Client: How does an antibody grip a largely helical surface where acidic and basic side chains crowd around a few leucines? My target is the pilus assembly protein CpaF from Actinomycetes, possibly just one domain of it.

Target: MPTATSALEVVDGEVRELIRRRGLDPFTDPGPVRLLVRDVVADYSERSMTSALPPIADPESVVRDVLDRVAGFGPLQRWLDDPEVEEIWVK

Starting Fv: VH: QVQLVQSGAEVKKPGASVKVSCKGSGYSFRYYDMHWVRQAPGQRLEWIGEIGPVKGEAKYNQKFKGRVTLTVDISASTAYMELSSLRSEDTAVYYCAREKGVKGLEIWGQGTLVTVSS VL: DVVMTQSPLSLPVTPGEPASISCRSSQSVNYGSGNNYLNWYLQKPGQSPQLLIYGVSNRASGVPDRFSGSGSGTDFTLKISRVEAEDVGVYYCMQFSPSQTTFGQGTKVEIK

Predicted complex (target, then binder):
């Protein structure tokens, strides 16, 4: 059975490729990475209107999820949003 | 509106240097790589190099044998290309172009004619 | 170096007829999660190049649907389903890898 590739998987792959190409580090370059993710999501949405790519229902959710994946914050994002868990940010 | 505006035409003698500027507006300059491409009369487009403003790191086409230097001034939203030891075959229109993710070179400057003649 | 080879180099067309331009790369232009970094540009007389197609088959904003791109591996094609007078100019394919960007020789499309 062929596995359908999700919009999240496509965007995540494109973002990681461009991070590598531009020599960015999601930890030390969070601003540039955030803008890159937004650009890729916007471009993906344009492509999905004229191709077989799965559409994005909630662009901001995809941006957040990709940022979490790329920054390595996935399951730990809730911890990083907690003001009492500042030690992780300092390291 | 995203726009790249280049400095005006230059006439140079062989052996001199030229520095072409490219000012970006309508976008966050620091977050997008800038490329330089030239086109000699009747010839194909030829990539010169690229520079990433965040790191200030440049990549160059080896053909130019260390004669080209790419720089940026983030505070002025301006990229520069300097080509030294000019030869008559360096006569060309020089373009800057902004890379945008998977779209590559999406927005181009108007071009700067550099004429090298004795 | 990645060499991009276009054919034909000159393409006289009659308005209303289809046109097809081939681009071949000396090596794969895919360096990631399935993306082929292959673009097509049109340079109209006296103008800067303008992006037509990116990522093999995606039309840039404002580009008419008579333009389409296809291909895989090292062989790529730009098609114009019905050529119009404003389509004259030189068409370039381009690849951009992590280390270099290279263009094809160009295909001059002109009304015959």
């Amino acid at each position: 059975m062929p596995t359908a590739t999700s919009a999240l998987e496509v965007v995540d792959g494109e973002v990681r490729e461009l991070i590598r190409r531009r020599g960015l580090d999601p930890f030390t370059d969070p601003g540039p990475v955030r803008l890159l993710v937004r650009d890729v999501v916007a471009d993906y949405s344009e492509r999905s209107m004229t191709s077989a790519l799965p559409p994005i229902a909630d662009p901001e959710s995809v941006v957040r999820d990709v940022l979490d994946r790329v920054a390595g914050f996935g399951p730990l994002q809730r911890w990083l949003d907690d003001p009492e868990v500042e030690e992780i940010w300092v390291k | 509106q995203v726009q790249l505006v280049q400095s005006g035409a230059e006439v140079k003698k062989p052996g001199a240097s030229v520095k072409v500027s490219c000012k970006g507006s309508g976008y966050s300059f620091r977050y997008y790589d800038m490329h330089w491409v030239r086109q000699a009369p009747g010839q194909r487009l030829e990539w010169i190099g690229e520079i990433g403003p965040v790191k200030g790191e440049a990549k160059y086409n080896q053909k130019f044998k260390g004669r080209v230097t790419l720089t940026v001034d983030i505070s002025a939203s301006t990229a520069y290309m300097e080509l030294s030891s000019l030869r008559s075959e360096d006569t060309a229109v020089y373009y800057c172009a902004r890379e945008k993710g998977v779209k590559g070179l999406e927005i181009w400057g108007q071009g700067t004619l550099v004429t090298v003649s004795s | 170096d990645v060499v991009m080879t276009q054919s034909p180099l000159s393409l006289p067309v009659t308005p209303g007829e289809p046109a097809s331009i081939s681009c071949r790369s000396s090596q794969s232009v895919n360096y990631g999660s399935g993306n082929n970094y292959l673009n097509w540009y049109l340079q109209k007389p006296g103008q800067s190049p303008q992006l037509l197609i990116y990522g093999v088959s995606n039309r840039a904003s404002g580009v008419p649907d008579r333009f389409s791109g296809s291909g895989s591996g090292t062989d790529f094609t730009l098609k114009i389903s019905r050529v119009e007078a404003e389509d004259v100019g030189v068409y370039y394919c381009m690849q951009f890898s992590p280390s270099q960007t290279t263009f094809g020789q160009g295909t001059k499309v002109e009304i015959k």

Consultant: Covering charged groups strips away their water, so a binder has to offer something in return. Every structure and binding outcome here is computed, not measured. HC and LC denote the binder's heavy and light chains, each numbered sequentially. Each trial modifies the parent, meaning the best design so far.

Client: What's the likely effect of LC Y54N?

Consultant: A loss in binding is expected. This framework position trades an aromatic ring for a short amide. The starting design has no reliable placement on the target, nor does this variant, so I can't point to a lost contact.

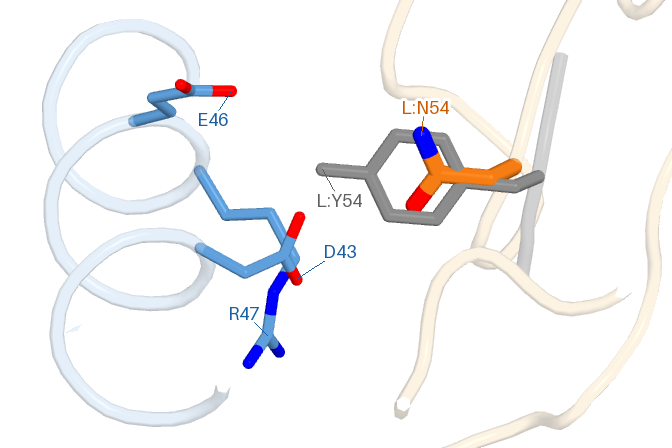
LC Y54N is shown near target Asp43, Glu46 and Arg47, with the old side chain gray, the new one orange and target residues blue. Here and below, any dashes link polar atoms that lie close in one sampled model; some don't hold up in repeat predictions, and the text doesn't count them.

Client: Does the LC Y54F variant lose affinity for the target?

Consultant: Yes, a loss is predicted. Phenylalanine keeps the ring and drops only the hydroxyl. Since asparagine also fares worse, the position may need both features together, though the binding geometry remains uncertain.

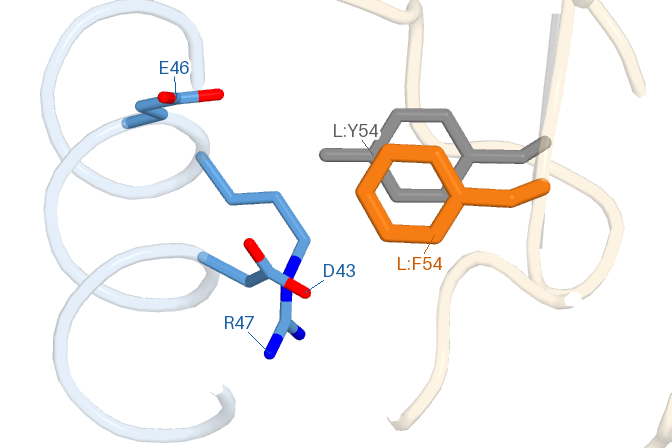
LC Y54F is shown with target Asp43, Glu46 and Arg47.

Client: If we introduce HC Y32N, should we expect the binder to improve?

Consultant: No, expect no meaningful change, so the parent stays. Shrinking this CDR-H1 ring to an amide seems tolerated, but there are no dependable contacts to say why.

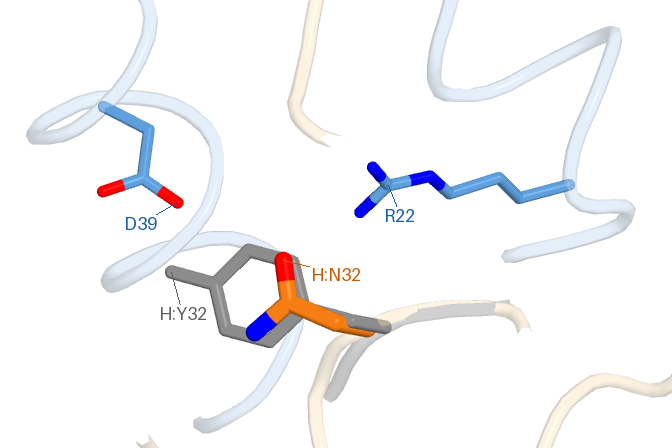
HC Y32N is shown with target Arg22 and Asp39.

Client: Does LC N58R show enhanced affinity over the parent?

Consultant: No, predicted affinity is diminished. A long, positive side chain replaces a small neutral one in CDR-L2. How it would meet the target is unresolved.

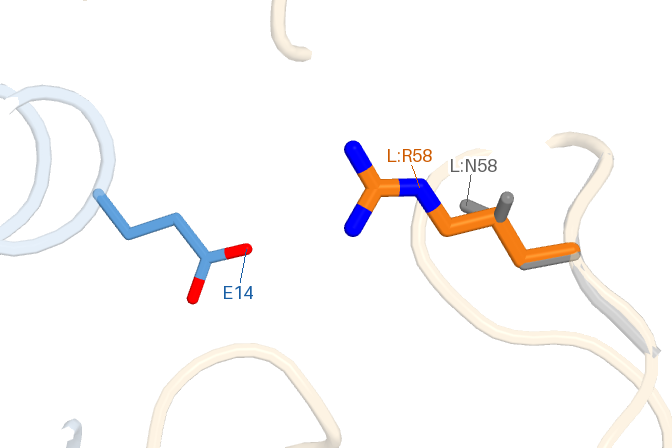
LC N58R is shown near target Glu14, with the parent overlaid on the variant's pose.

Client: I'm curious whether LC Y31L with LC Y54R leaves the target bound more firmly.

Consultant: No, less firmly, by prediction. CDR-L1 exchanges a ring for a branched hydrocarbon while the framework gains a charge. That fits a preference for LC Tyr54, but either mutation could be responsible.

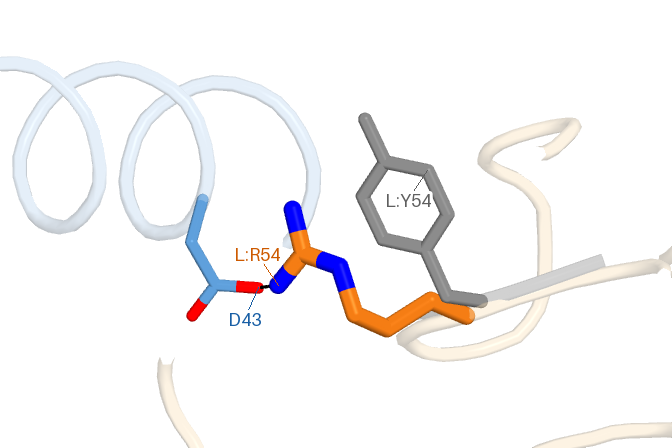
LC Y54R is shown near target Asp43, with the parent overlaid on the variant's pose.

Client: What's the likely effect of HC Y31K plus LC Y37H?

Consultant: The pair is predicted to weaken binding. CDR-H1 and CDR-L1 each give up a tyrosine, one for a flexible cation and one for a smaller polar ring. The complex is too uncertain to reveal a cause.

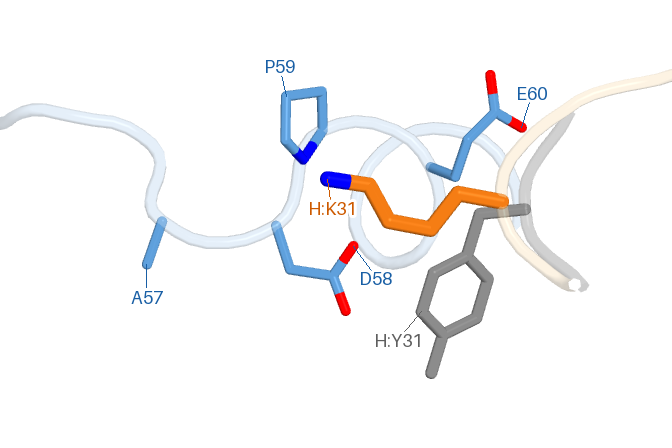
HC Y31K is shown near target Ala57, Asp58, Pro59 and Glu60, with the parent superimposed on the new pose.

Client: Does the LC A60F variant lose affinity?

Consultant: No, modelled affinity is preserved. The added bulk in CDR-L2 brings neither a benefit nor a well-defined binding mode, so alanine stays.

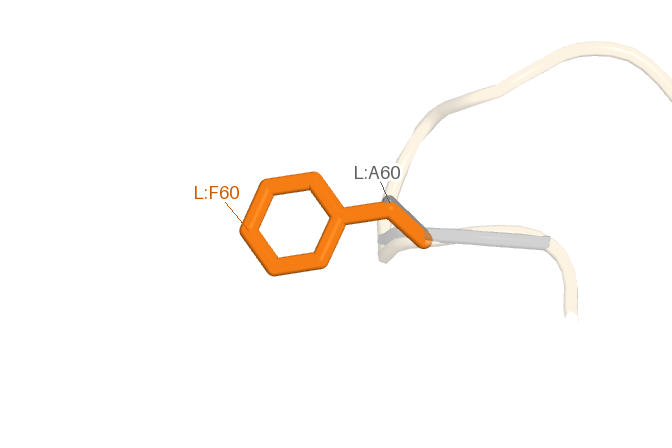
LC A60F is shown with the parent superimposed on the new pose and no target residue close enough to draw.

Client: If we introduce LC Y31F and LC Y37R, should we expect improvement?

Consultant: No, expect a decline. CDR-L1 loses a hydroxyl at one position and swaps a ring for a positive charge at the other. Both pairs that replace LC Tyr37 fare worse, although neither isolates it or offers trustworthy contacts.

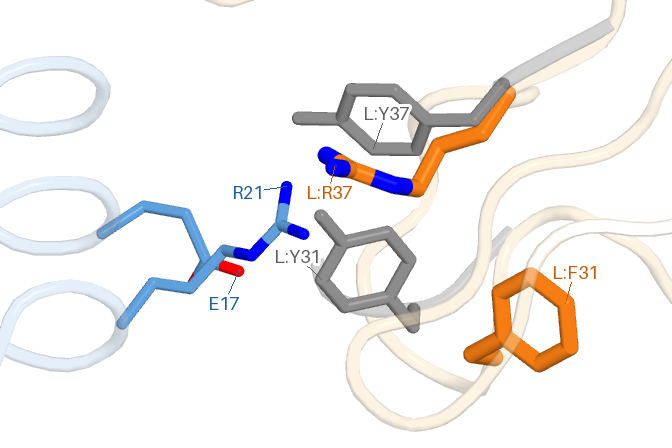
LC Y37R and LC Y31F are shown near target Glu17 and Arg21, with the parent overlaid on the variant's pose.

Client: Does HC K100F with HC G101D enhance affinity?

Consultant: No, computed affinity falls. CDR-H3 loses a positive charge, gains a negative one and gives up a flexible glycine. Any of these could matter, and without a settled geometry I can't separate them.

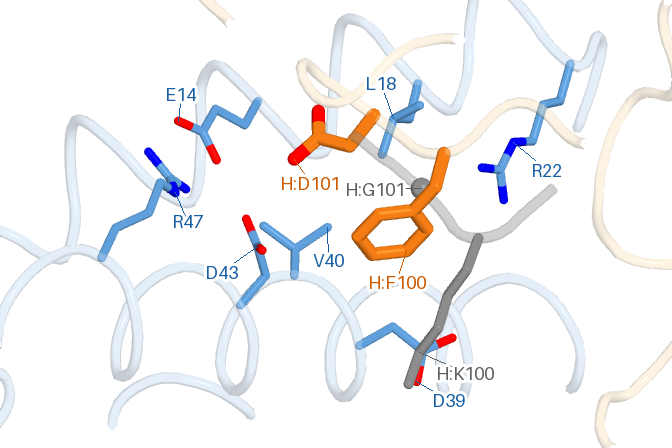
HC G101D and HC K100F are shown with target residues including Leu18, Arg22, Asp39 and Asp43.

Client: I'd appreciate your insight on whether LC N58Y holds the target more firmly than the parent does.

Consultant: Yes, more firmly in the prediction, and it becomes the parent. A credible pose now emerges, with LC Tyr58 resting against target Arg47 and Leu53. A broad ring can cover both arginine's flat end and leucine's hydrocarbon, which may explain why it suits this CDR-L2 position better than asparagine or arginine.

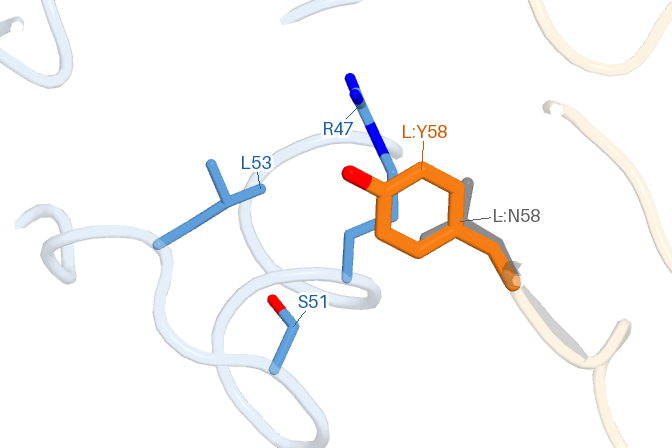
LC N58Y is shown with target Arg47, Ser51 and Leu53.

Client: What's the likely effect of HC G101N?

Consultant: A gain in binding is predicted, and the mutation is carried forward. Glycine only grazes target Leu18 and Arg22, whereas asparagine packs against Leu18 and hydrogen-bonds to Arg22. HC Lys100 also gains a salt bridge to target Asp43, while HC Asp33 loses its packing on Arg22. A neutral amide seems to fill this space well. The earlier aspartate has a similar shape, but is charged and comes with the loss of HC Lys100.

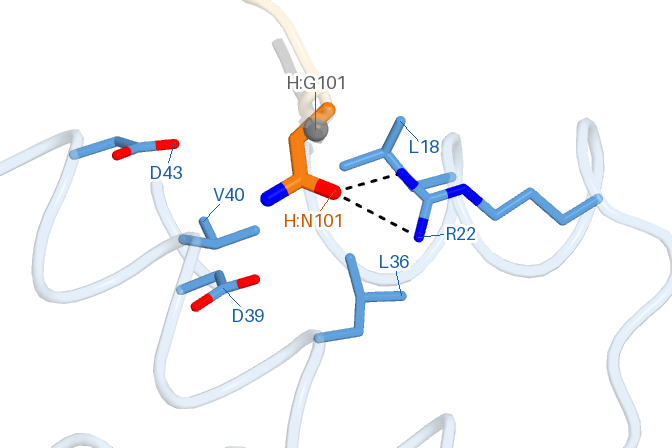
HC G101N is shown with target residues including Leu18, Arg22, Asp39 and Asp43.

Client: Does the LC P98E variant lose affinity?

Consultant: No, predicted affinity holds level, and the parent keeps proline. In CDR-L3, glutamate retains the packing on target Arg21 and adds a salt bridge to target Arg20, while HC Glu99 pairs with Arg21. These ion pairs may only repay the cost of shedding water.

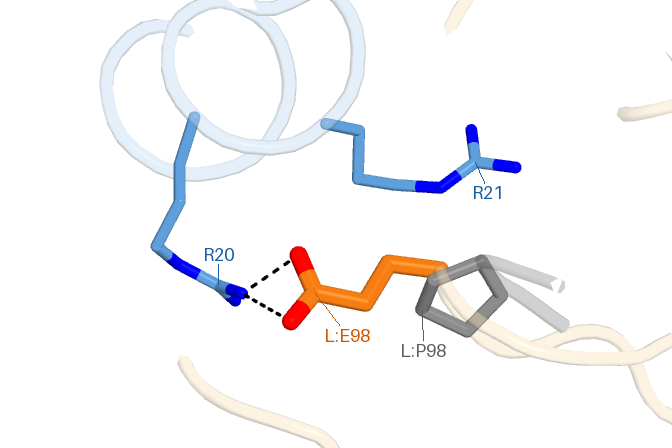
LC P98E is shown with target Arg20 and Arg21.

Client: If we introduce HC Y31A and LC N35F, should the binder improve?

Consultant: Yes, improvement is expected, and both mutations join the parent. HC Tyr31 lies against target Pro32 and Leu35, whereas alanine makes a backbone hydrogen bond to target Arg22, perhaps because the loop can settle differently. In CDR-L1, LC Asn35 skims target Glu14, and phenylalanine only brushes Glu14 and Arg47, but nearby LC Ser33 gains packing on target Glu17. Neither mutation can take sole credit.

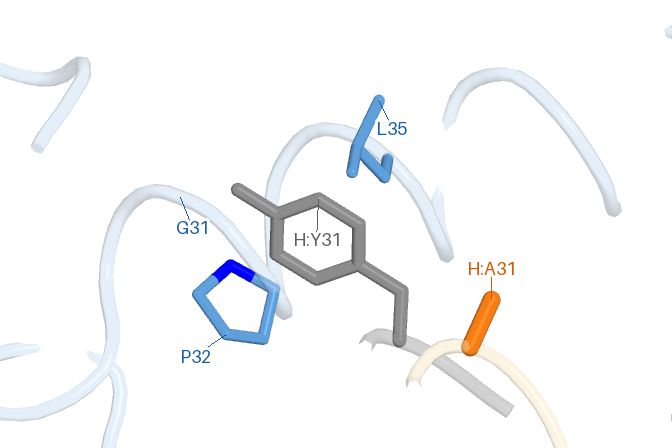
HC Y31A is shown with target Gly31, Pro32 and Leu35.

Client: Does LC Y31F with LC S97A show enhanced affinity over the parent?

Consultant: No, it is predicted to be diminished. LC Tyr31 lightly touches target Glu17 and Arg21, while phenylalanine finds no lasting contact. In CDR-L3, LC Ser97's backbone hydrogen bond to Arg21 fades to a glancing touch with alanine, suggesting that serine helps shape the loop. A new salt bridge from HC Lys103 to target Asp43 apparently doesn't compensate.

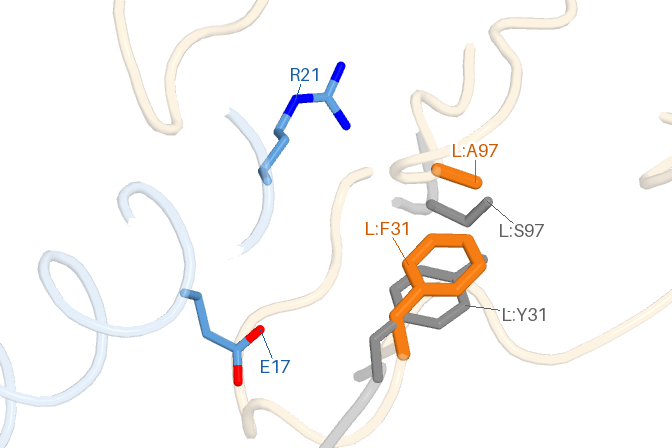
LC S97A and LC Y31F are shown with target Glu17 and Arg21.

Client: I'm curious whether HC Y32L with HC K100Y binds the target more firmly.

Consultant: No, about as firmly in the model, so the parent stands. HC Tyr32 packs on and hydrogen-bonds to target Asp39, while leucine merely grazes target Arg22. HC Lys100's salt bridges to target Asp39 and Asp43 give way to tyrosine packing on Asp39, and HC Asn101 loses a hydrogen bond to that aspartate. Gains elsewhere may offset this: HC Lys103 pairs with Asp43, HC Arg30 packs against target Pro32, and HC Asn101 against target Val40.

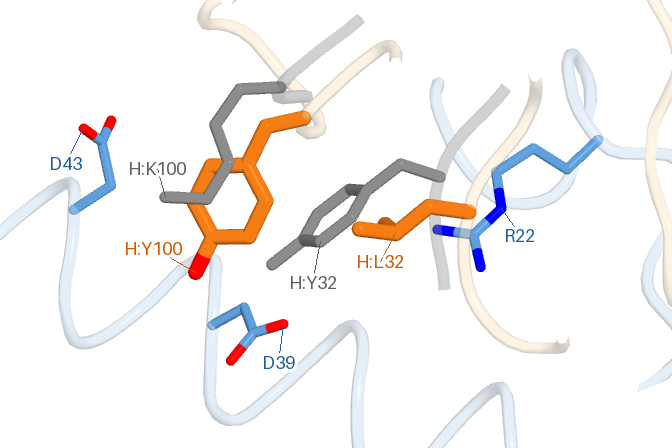
HC K100Y and HC Y32L are shown with target Arg22, Asp39 and Asp43.

Client: What's the likely effect of LC F96G with LC S97A?

Consultant: A large loss in binding is expected. Glycine keeps LC Phe96's backbone hydrogen bond to target Arg21, but alanine again loses the one from LC Ser97. LC Tyr58 also loses its packing on target Ser51, although HC Asn101 gains packing on target Val40 and LC Phe35 on target Glu14. Replacing a ring with glycine may loosen CDR-L3, which would explain a steeper drop than in the other S97A pair, but neither mutation appears alone.

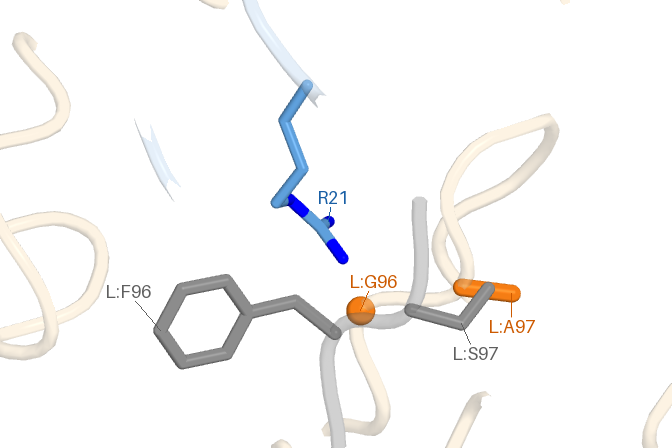
LC F96G and LC S97A are shown with target Arg21.

Client: Does the HC D33L variant lose affinity?

Consultant: Yes, predicted affinity is lost. This CDR-H1 aspartate scarcely reaches target Arg22, while leucine packs against it. Contacts around target Arg21 then rearrange: HC Glu50 and HC Glu99 gain salt bridges to it, but HC Lys59 loses its hydrogen bond to that residue's backbone and LC Tyr37 its packing there. LC Ser33 also stops packing on target Glu17. Those losses, or removing a negative charge near arginines, may outweigh the gains.

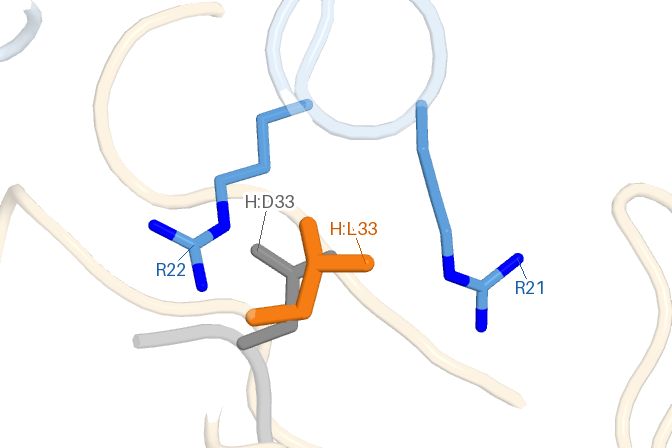
HC D33L is shown with target Arg21 and Arg22.

Client: Which design comes out best overall?

Consultant: The one carrying LC N58Y, HC G101N, HC Y31A and LC N35F. It is predicted to bind far better than the start, with moderate confidence in its interface.

Final Fv: VH: QVQLVQSGAEVKKPGASVKVSCKGSGYSFRAYDMHWVRQAPGQRLEWIGEIGPVKGEAKYNQKFKGRVTLTVDISASTAYMELSSLRSEDTAVYYCAREKNVKGLEIWGQGTLVTVSS VL: DVVMTQSPLSLPVTPGEPASISCRSSQSVNYGSGFNYLNWYLQKPGQSPQLLIYGVSYRASGVPDRFSGSGSGTDFTLKISRVEAEDVGVYYCMQFSPSQTTFGQGTKVEIK

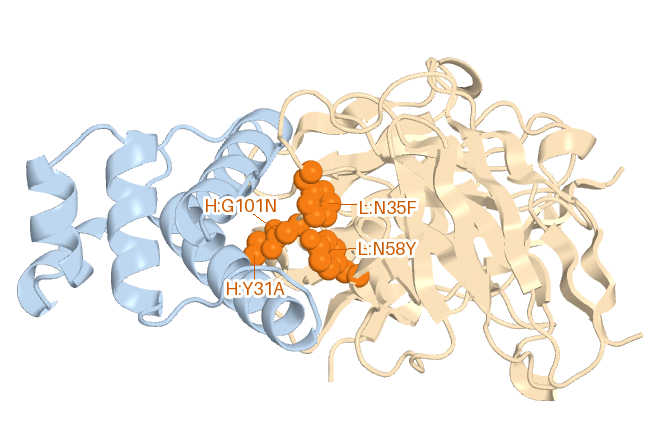
The whole final complex is shown with the target pale blue, the binder pale orange and side chains that differ from the start as orange spheres.

Client: So what does this target want from a binder?

Consultant: The predictions favor tyrosine at LC 58, against target Arg47, Ser51 and Leu53, with LC Tyr54 also lying on Arg47. At HC 101 they favor a small neutral amide that packs on target Leu18 and hydrogen-bonds to Arg22 and Asp39. A small HC Ala31 and an aromatic LC Phe35 are favored as a pair.

They also favor preserving the arrangement around target Arg21: backbone hydrogen bonds from LC Phe96 and LC Ser97, a hydrogen bond from HC Lys59, and packing from LC Tyr37 and LC Pro98. Lysines meet the target's acids, with HC Lys55 at Asp29, HC Lys100 at Asp39 and Asp43, and HC Lys103 at Glu46, though HC Lys100 and HC Tyr32 can be replaced together at little predicted cost.

The predictions argue against replacing LC Tyr54, putting arginine at LC 58 or leucine at HC 33, and trimming LC Phe96 and LC Ser97 together. They also caution against chasing salt bridges alone, since several variants add them with no expected gain in binding.